# Tuning a nanobody against a helix-turn-helix regulator

Target, a helix-turn-helix transcriptional regulator from Bacillaceae: MVHYEPSSFHLIREIKRMMTEKEYYFLLRRKKKITHIEIAKHIGCSQSLISRYERGNSDMSKIKIEKYRSYIDQK

Starting nanobody (VHH): DVQLQESGGGLVQAGGSLRLSCAASGSIGSLDALGWWRQAPGKEREFVARIFKGEALLLADSVKGRFTISIDSAENTLALQMNRLKPEDTAVYYCFALRDELYWGQGTQVTVSS

A model of the two together, with the target as the first chain:
């Protein structure tokens, strides 16, 4: 019998295909251990805004979203 | 770490229905996502459906309107209700869970005859 175990690189691509962009960045932020405080400081907003944005309870400006995603990508 | 066991596969006529179940070790509430992938003979695996954080649903276009994904917290199981099955749905169906890594079950065979 043969079993299949995906590699870590397959994990990232598979997650990206089955997640929305917002969900992907939430997971990536946690994986990189970036706190709400840290990223809120970077983009110049409250940590509660980051938390509400990630939960879908509030939106952020397009510029704030771009800074949020760029910070997570570069870290 | 996360152990997954599928059940409910079988042989069904086109137009019929099947319900797959996936039992998970540990609490389903601790998982980021739960869902189903499938692989037909000679084809690449294909995303079917998933639940993110127990709430947000995503289904592949090929199964929308026919398949329903749900969690039974009391039974700690994930379910896939498959209606109006087509021969193209024939595949091995794998349960997956996302926590720190992506975990897979062993698969259950679904065969849809014309």
């Amino acid at each position: 019998m043969v079993h299949y175990e995906p590699s870590s690189f397959h994990l990232i691509r598979e997650i990206k295909r089955m997640m929305t962009e917002k969900e992907y960045y939430f997971l990536l932020r946690r994986k990189k251990k970036i706190t709400h405080i840290e990223i809120a400081k970077h983009i110049g907003c409250s940590q509660s805004l980051i938390s509400r944005y990630e939960r879908g309870n509030s939106d952020m400006s397009k510029i704030k979203i771009e800074k949020y995603r760029s910070y997570i990508d570069q870290k | 770490d996360v152990q997954l066991q599928e059940s409910g596969g079988g042989l069904v006529q086109a137009g019929g229905s099947l319900r797959l179940s996936c039992a998970a070790s540990g609490s389903i509430g601790s998982l980021d996502a739960l869902g189903w992938w499938r692989q037909a003979p000679g084809k690449e695996r294909e995303f079917v459906a998933r639940i993110f954080k127990g709430e947000a649903l995503l289904l592949a276009d090929s199964v929308k309107g026919r398949f329903t994904i749900s969690i039974d917290s009391a039974e700690n199981t994930l379910a896939l209700q498959m209606n109006r099955l087509k021969p193209e749905d024939t595949a091995v169906y794998y349960c997956f869970a996302l926590r720190d890594e992506l975990y897979w079950g062993q698969g259950t065979q679904v065969t849809v005859s014309s």

The site was mostly helical, with a hydrophobic stretch (target L11, I15, M18, M19, F26 and L27) among charged groups (target E14, E23, R30 and K31). Binder F47, L58, F96 and L102 gathered around target M18, while binder D32, R45 and R50 formed salt bridges with target R30, E14 and E23, respectively.

Numbering is sequential along each chain, with no antibody scheme. Every structure and effect on binding here comes from computation rather than experiment. "The parent" means the best design at the time of each trial.

## CDR2 and its neighbouring loops

For the binder carrying A33→L/L58→R, the predicted association was disfavored relative to the parent. In CDR1, A33 had only grazed target M19, while L58 in CDR2 had rested on target M18. No reliable pose emerged, so contacts could not explain the loss.

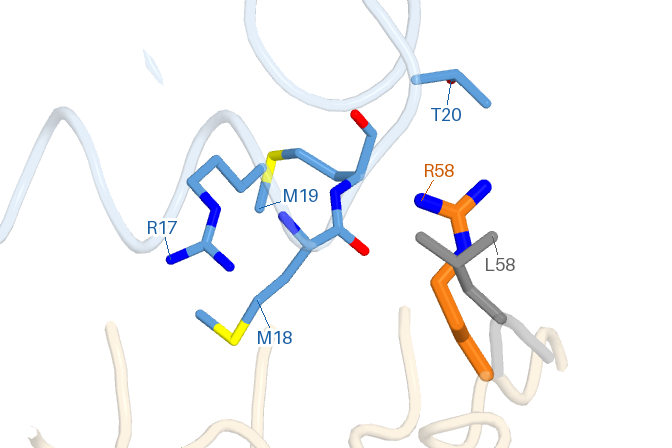
L58→R near target R17, M18, M19 and T20, with the old side chain gray, the new one orange and target residues blue. Each close-up shows one of several predicted models, with close polar atoms joined by dashes; only those that persist from model to model count as bonds in the text.

The next trial evaluated A56→K/D100→Y, and this binder was predicted to bind about as strongly as the parent. K56, like the alanine, only brushed target E23. In CDR3, Y100 traded the aspartate's faint contact with target L11 for packing against target R30 and K31. Aromatic rings can lie along such long basic side chains, but the pair brought no net gain and was dropped.

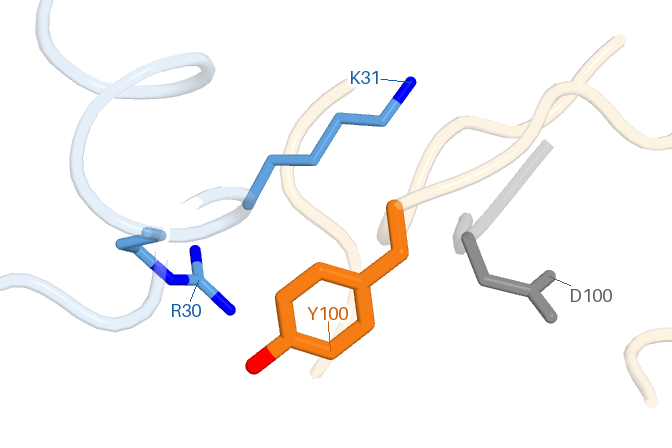
D100→Y beside target R30 and K31.

With K53→R/L58→R, the modelled interaction was essentially undisturbed. K53 had sat near the like charge of target R30, whereas R53 leaned on target F26. R58 still covered target M18 and hydrogen-bonded to the backbone of target M19. Perhaps offsetting this, binder R45 lost its salt bridge and binder L102 left target L11. The parent stayed.

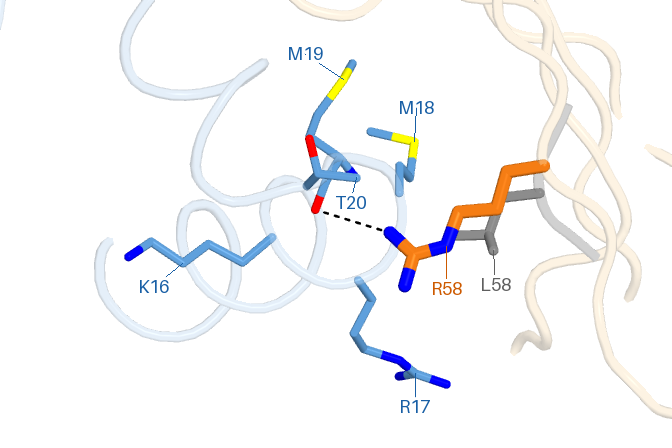
L58→R with target K16 through T20.

For D32→L/F52→L/L58→M/D100→Y, the computed association was less favorable than the parent's. There was no trustworthy pose to inspect. Leucine could not reproduce the D32 salt bridge to target R30, and F52 had spread its ring across target M19, E23, F26 and L27, so either loss may have mattered.

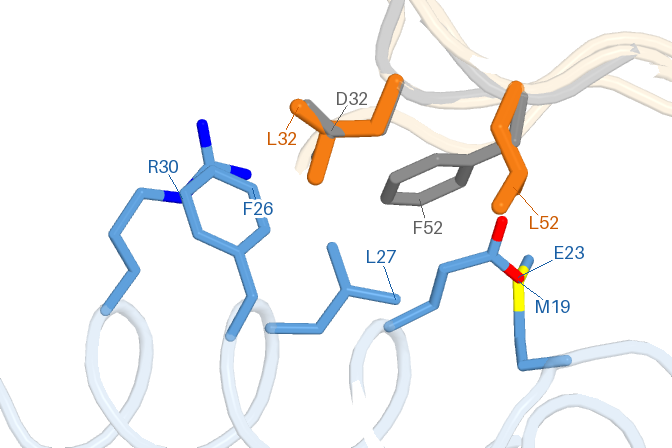
F52→L and D32→L overlaid on the parent's pose, near target E23, F26, L27 and R30.

The CDR3 variant L98→I/L102→P was predicted to bind about as well as the parent. I98 preserved the packing against target I15 and L27, while P102 held target L11 but gave up target M18. The pose shifted, and binder D32 gained contact with target F26 and R30, possibly in compensation. Neither mutation was kept.

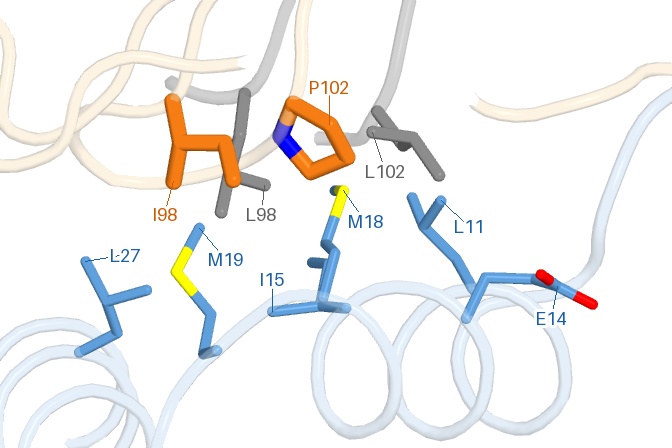
L98→I and L102→P among target L11, I15, M18 and L27.

## Around target M18, M19 and E23

Due to A33→V/R50→K/F52→Y/L102→M, the predicted interaction was undermined. R50 had both paired with target E23 and hydrogen-bonded to the backbone of target M18. Lysine keeps the charge but may struggle to do both jobs. With several mutations and no dependable pose, that remained a guess.

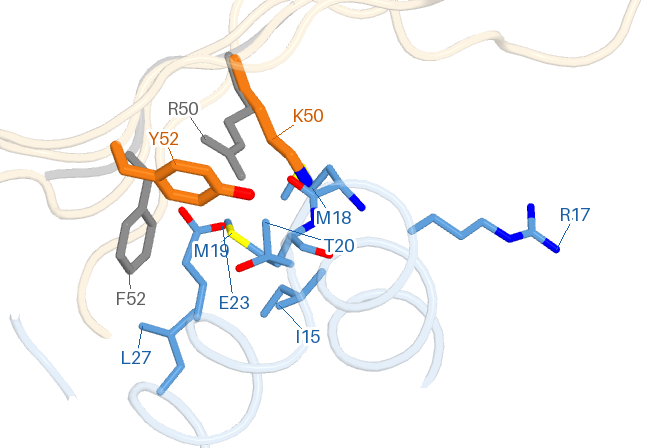
F52→Y and R50→K overlaid on the parent's pose, near target M18, M19, E23 and L27.

For A33→Y/A56→R, the modelled association was disfavored. The alanines had only skimmed target M19 and E23, respectively. These much larger side chains might have disrupted the fit, but the pose was too uncertain to tell.

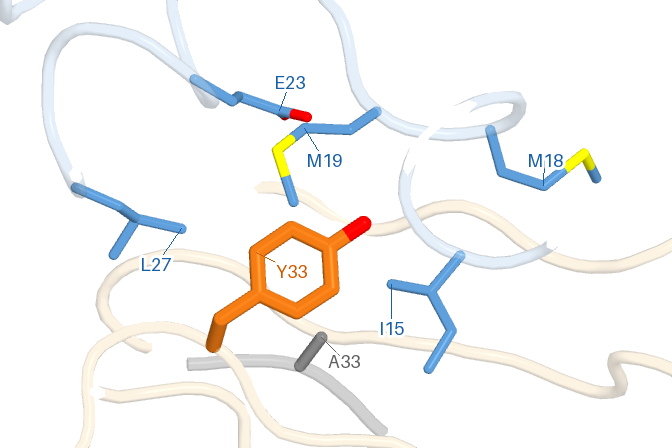
A33→Y among target I15, M18, M19, E23 and L27.

## The CDR3 edge

Next came D100→A/E101→Y, a binder expected to match the parent. Both acidic residues had been marginal neighbours of target L11. A100 made no lasting contact, while Y101 lay against target Y4 and P6, and binder W104 also reached target Y4. The extra packing near the target's N-terminus yielded no net benefit, and the parent stayed.

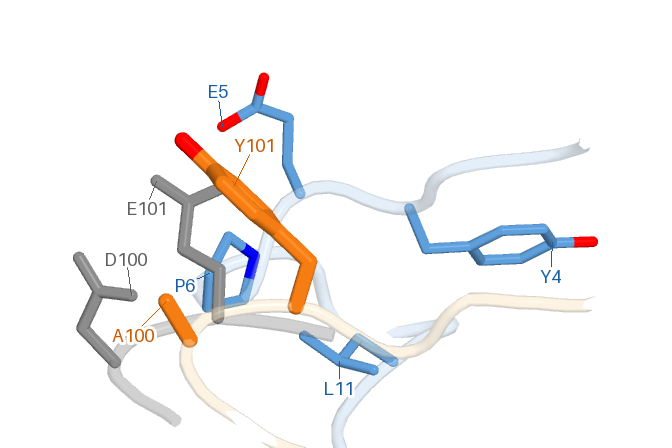
E101→Y and D100→A near target Y4, E5, P6 and L11.

## The loops over the central patch

With D32→G/A33→G/R50→N/L98→A, the computed interaction was weakened. These mutations removed the charges that had paired with target R30 and E23, and shortened the side chain covering target I15 and L27. No convincing pose remained, plausibly because so much was stripped at once.

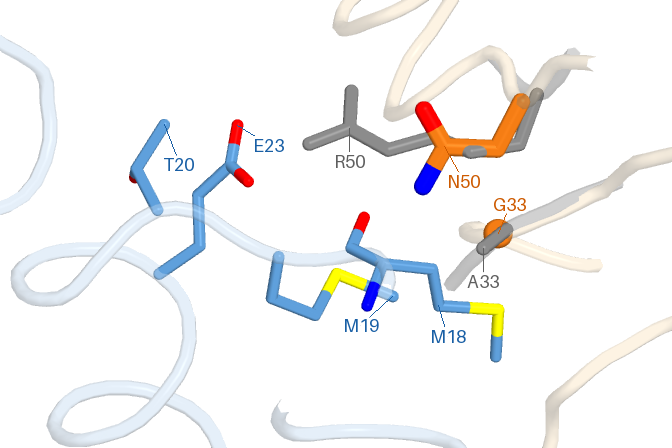
R50→N and A33→G overlaid on the parent's pose, near target M18, M19, T20 and E23.

For A33→N/R50→H, the predicted association fell below the parent's. Histidine is shorter than arginine and mostly neutral, so it was probably a poor partner for target E23. N33 also put a polar group where alanine had bordered target M19. Without a reliable pose, neither idea could be checked.

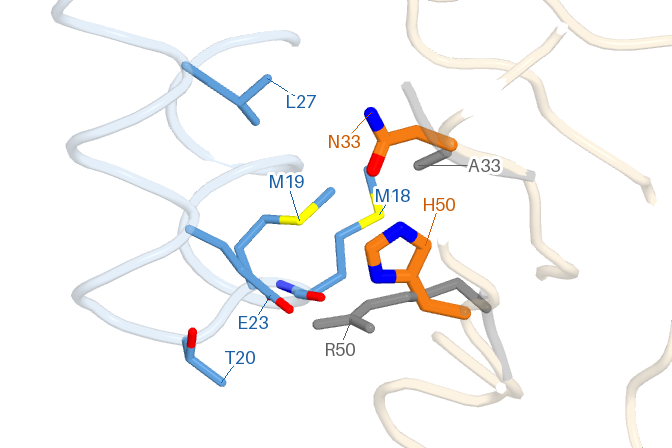
R50→H and A33→N overlaid on the parent's pose, near target M18, M19, E23 and L27.

The binder with A33→V/F52→R was predicted to bind more weakly than the parent. It could not be placed with confidence. Arginine might in principle pair with target E23, but it was likely a poor substitute for a ring lying on target M19, F26 and L27.

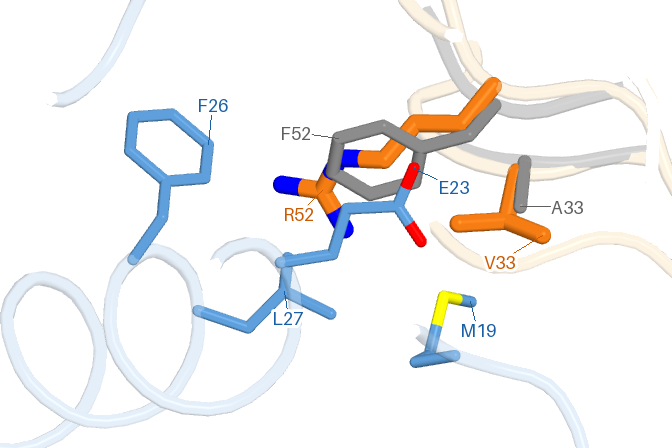
F52→R and A33→V overlaid on the parent's pose, near target M19, E23, F26 and L27.

Due to F52→Y/K53→S, the modelled interaction was undermined. Serine removed a positive charge from beside target R30, yet no clear pose formed. The tyrosine hydroxyl may have been hard to accommodate where F52 had packed, or position 53 may have needed a long side chain.

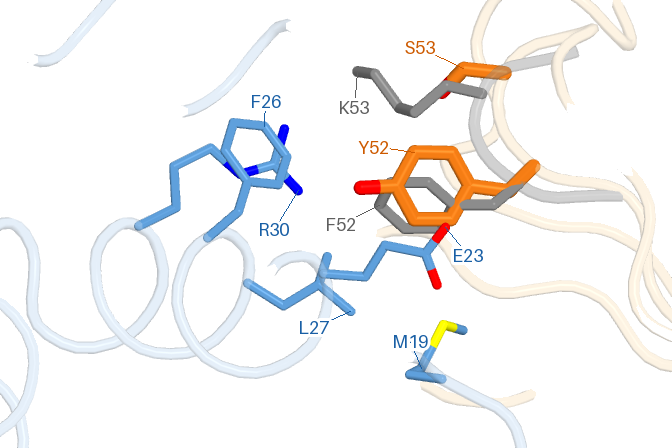
F52→Y and K53→S overlaid on the parent's pose, near target M19, F26, L27 and R30.

For D32→M/A33→V/R50→T/L102→Y, the computed association was disfavored. The salt-bridge partners of target R30 and E23 were again both removed, a plausible cause. With the pose unresolved, this said little about replacing L102, which had touched target L11 and M18.

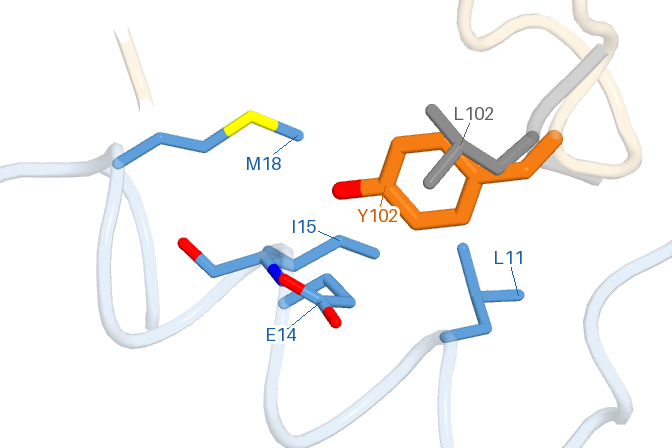
L102→Y overlaid on the parent's pose, near target L11, E14, I15 and M18.

The following trial evaluated A33→W/R50→S/K53→T/A56→N, with binding predicted to be weaker than the parent's. Serine could not replace the R50 salt bridge to target E23, and tryptophan may have been too bulky beside target M19. No credible pose was found to test either explanation.

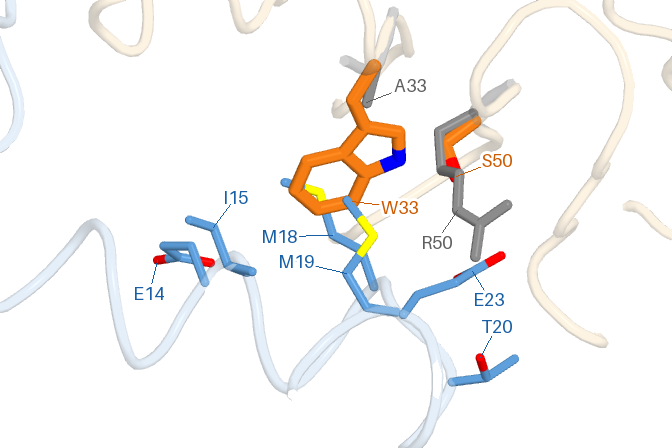
A33→W and R50→S overlaid on the parent's pose, near target I15, M18, M19 and E23.

With G29→D/L31→I/L34→V/L102→F, the modelled interaction was weakened. None of the mutated CDR1 residues had made steady contact, so they may have acted through loop shape. No dependable pose was available to separate that from the effect of putting a ring where L102 had met target L11 and M18.

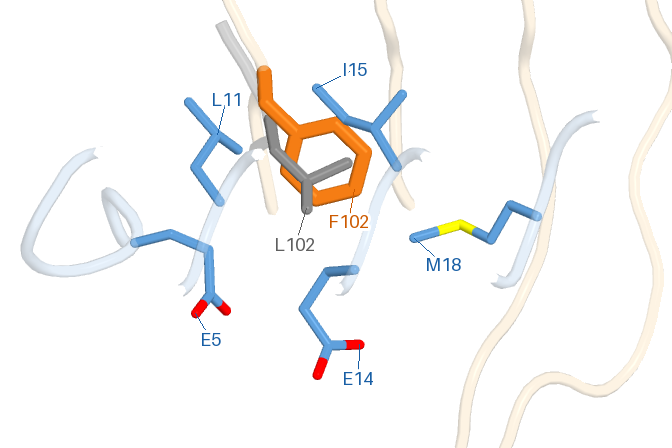
L102→F near target E5, L11, E14, I15 and M18.

## From target F26 and R30 across to I15

For the binder carrying K53→R/E55→R, the predicted association was favored over the parent's. In CDR2, R53 added packing on target F26 while staying near the like charge of target R30. R55, like the glutamate before it, made no lasting contact. K53→R had been neutral alongside L58→R, so the charge reversal at position 55 may have contributed, though the contacts did not show how. Both mutations were carried forward.

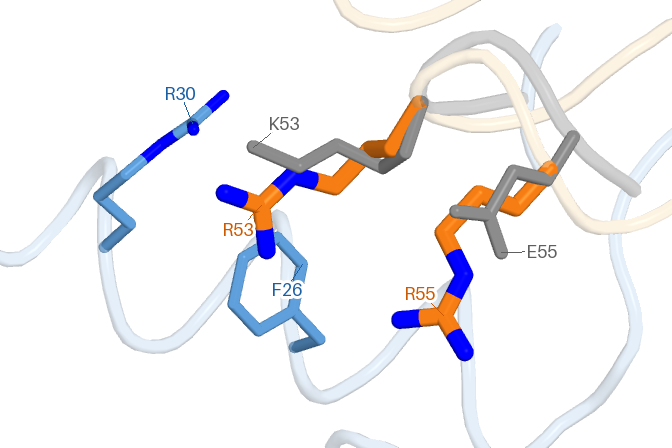
K53→R and E55→R with target F26 and R30.

The next trial evaluated L58→R/L98→I/R99→Y/D100→H, and this binder was predicted to bind more strongly than the parent. R58 kept the packing on target M18 and added a hydrogen bond to its backbone. I98 settled onto target I15 and L27, which this parent's leucine only grazed. Y99 brushed target R30, where R99 had made no steady contact. H100 exchanged a faint touch of target K31 for packing on target R30 and a hydrogen bond to its backbone.

Binder D32 and W37 also gained packing, and R53 no longer sat near the charge of target R30, although L102 left target M18. L58→R and L98→I had each appeared in neutral variants, so the gain may have depended on the combination. This became the parent.

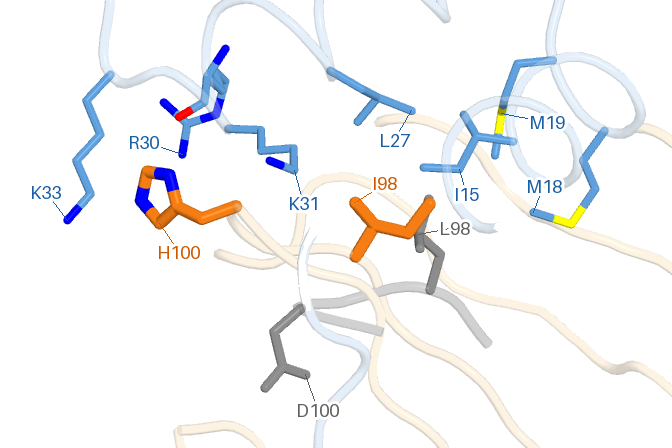
L98→I and D100→H near target I15, L27, R30 and K31.

Due to R58→I/H100→D, the computed interaction was severely undermined. I58 scarcely reached target M18 and D100 only skimmed target K31, so both positions lost their packing and their hydrogen bonds to the target backbone. Binder D32 also stopped packing on target R30, and binder R53 lost a hydrogen bond to the backbone of target E54. R58, H100 or both probably helped seat the wider interface, and both were retained.

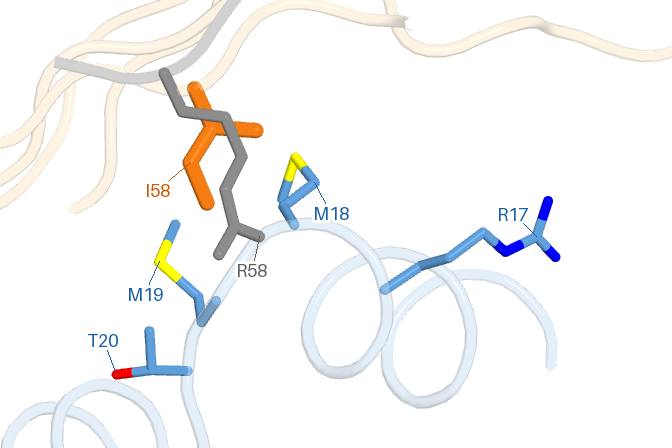
R58→I near target R17, M18, M19 and T20.

For A33→L/L102→Y, the predicted association was strongly favored over the parent's. L33 reached target M18, where alanine had only grazed target M19. Y102 lay on target I15, giving up the leucine's packing on target L11 and a backbone hydrogen bond with target E5. Binder F96 and E44 gained contact with target I15 and H10, respectively, while binder R50 left target M19. Fuller coverage of the hydrophobic patch was the likely benefit. Each mutation had earlier appeared in a losing variant, which suggests that their value depended on the surrounding sequence. Both were kept.

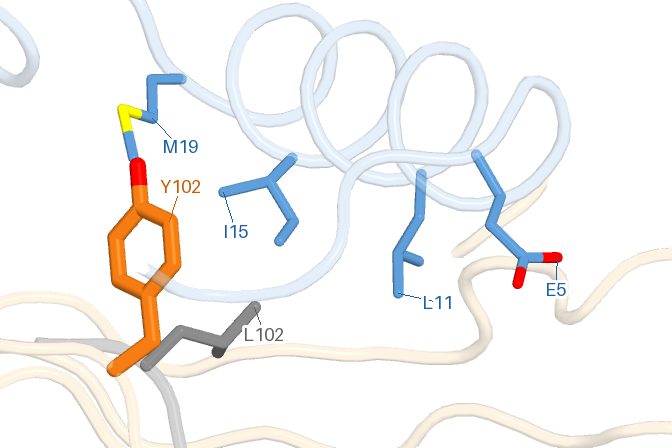
L102→Y near target E5, L11, I15 and M19.

## What this target wants from a binder

The best design carried A33→L/K53→R/E55→R/L58→R/L98→I/R99→Y/D100→H/L102→Y. It was predicted to bind far better than the starting nanobody, with a confidently modelled interface.

Its sequence: DVQLQESGGGLVQAGGSLRLSCAASGSIGSLDLLGWWRQAPGKEREFVARIFRGRALRLADSVKGRFTISIDSAENTLALQMNRLKPEDTAVYYCFAIYHEYYWGQGTQVTVSS

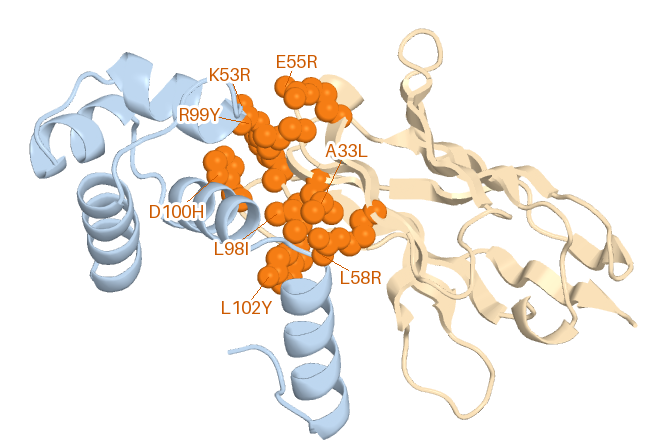
The final complex, with the target pale blue, the binder pale orange and side chains that differ from the start as orange spheres.

The predictions favor hydrophobic coverage of target I15, M18, F26 and L27, supplied here by aliphatic binder residues L33 and I98 and aromatic W37, F47, F52, F96 and Y102. Around that core, they favor an acid at binder position 32 for target R30 and an arginine at 50 for target E23. They also favor side chains that both pack and hydrogen-bond to the target backbone, as binder R53, R58 and H100 did.

They argue against replacing binder D32, R50 or F52, since every variant that did so lost ground, and against giving up R58 and H100 together. Extra aromatic contact at the rim was not enough by itself, and position 33 was changed successfully only to leucine, together with Y102 in an already improved binder. No mutation was tried alone, so these predicted preferences apply most safely to the combinations in which they arose.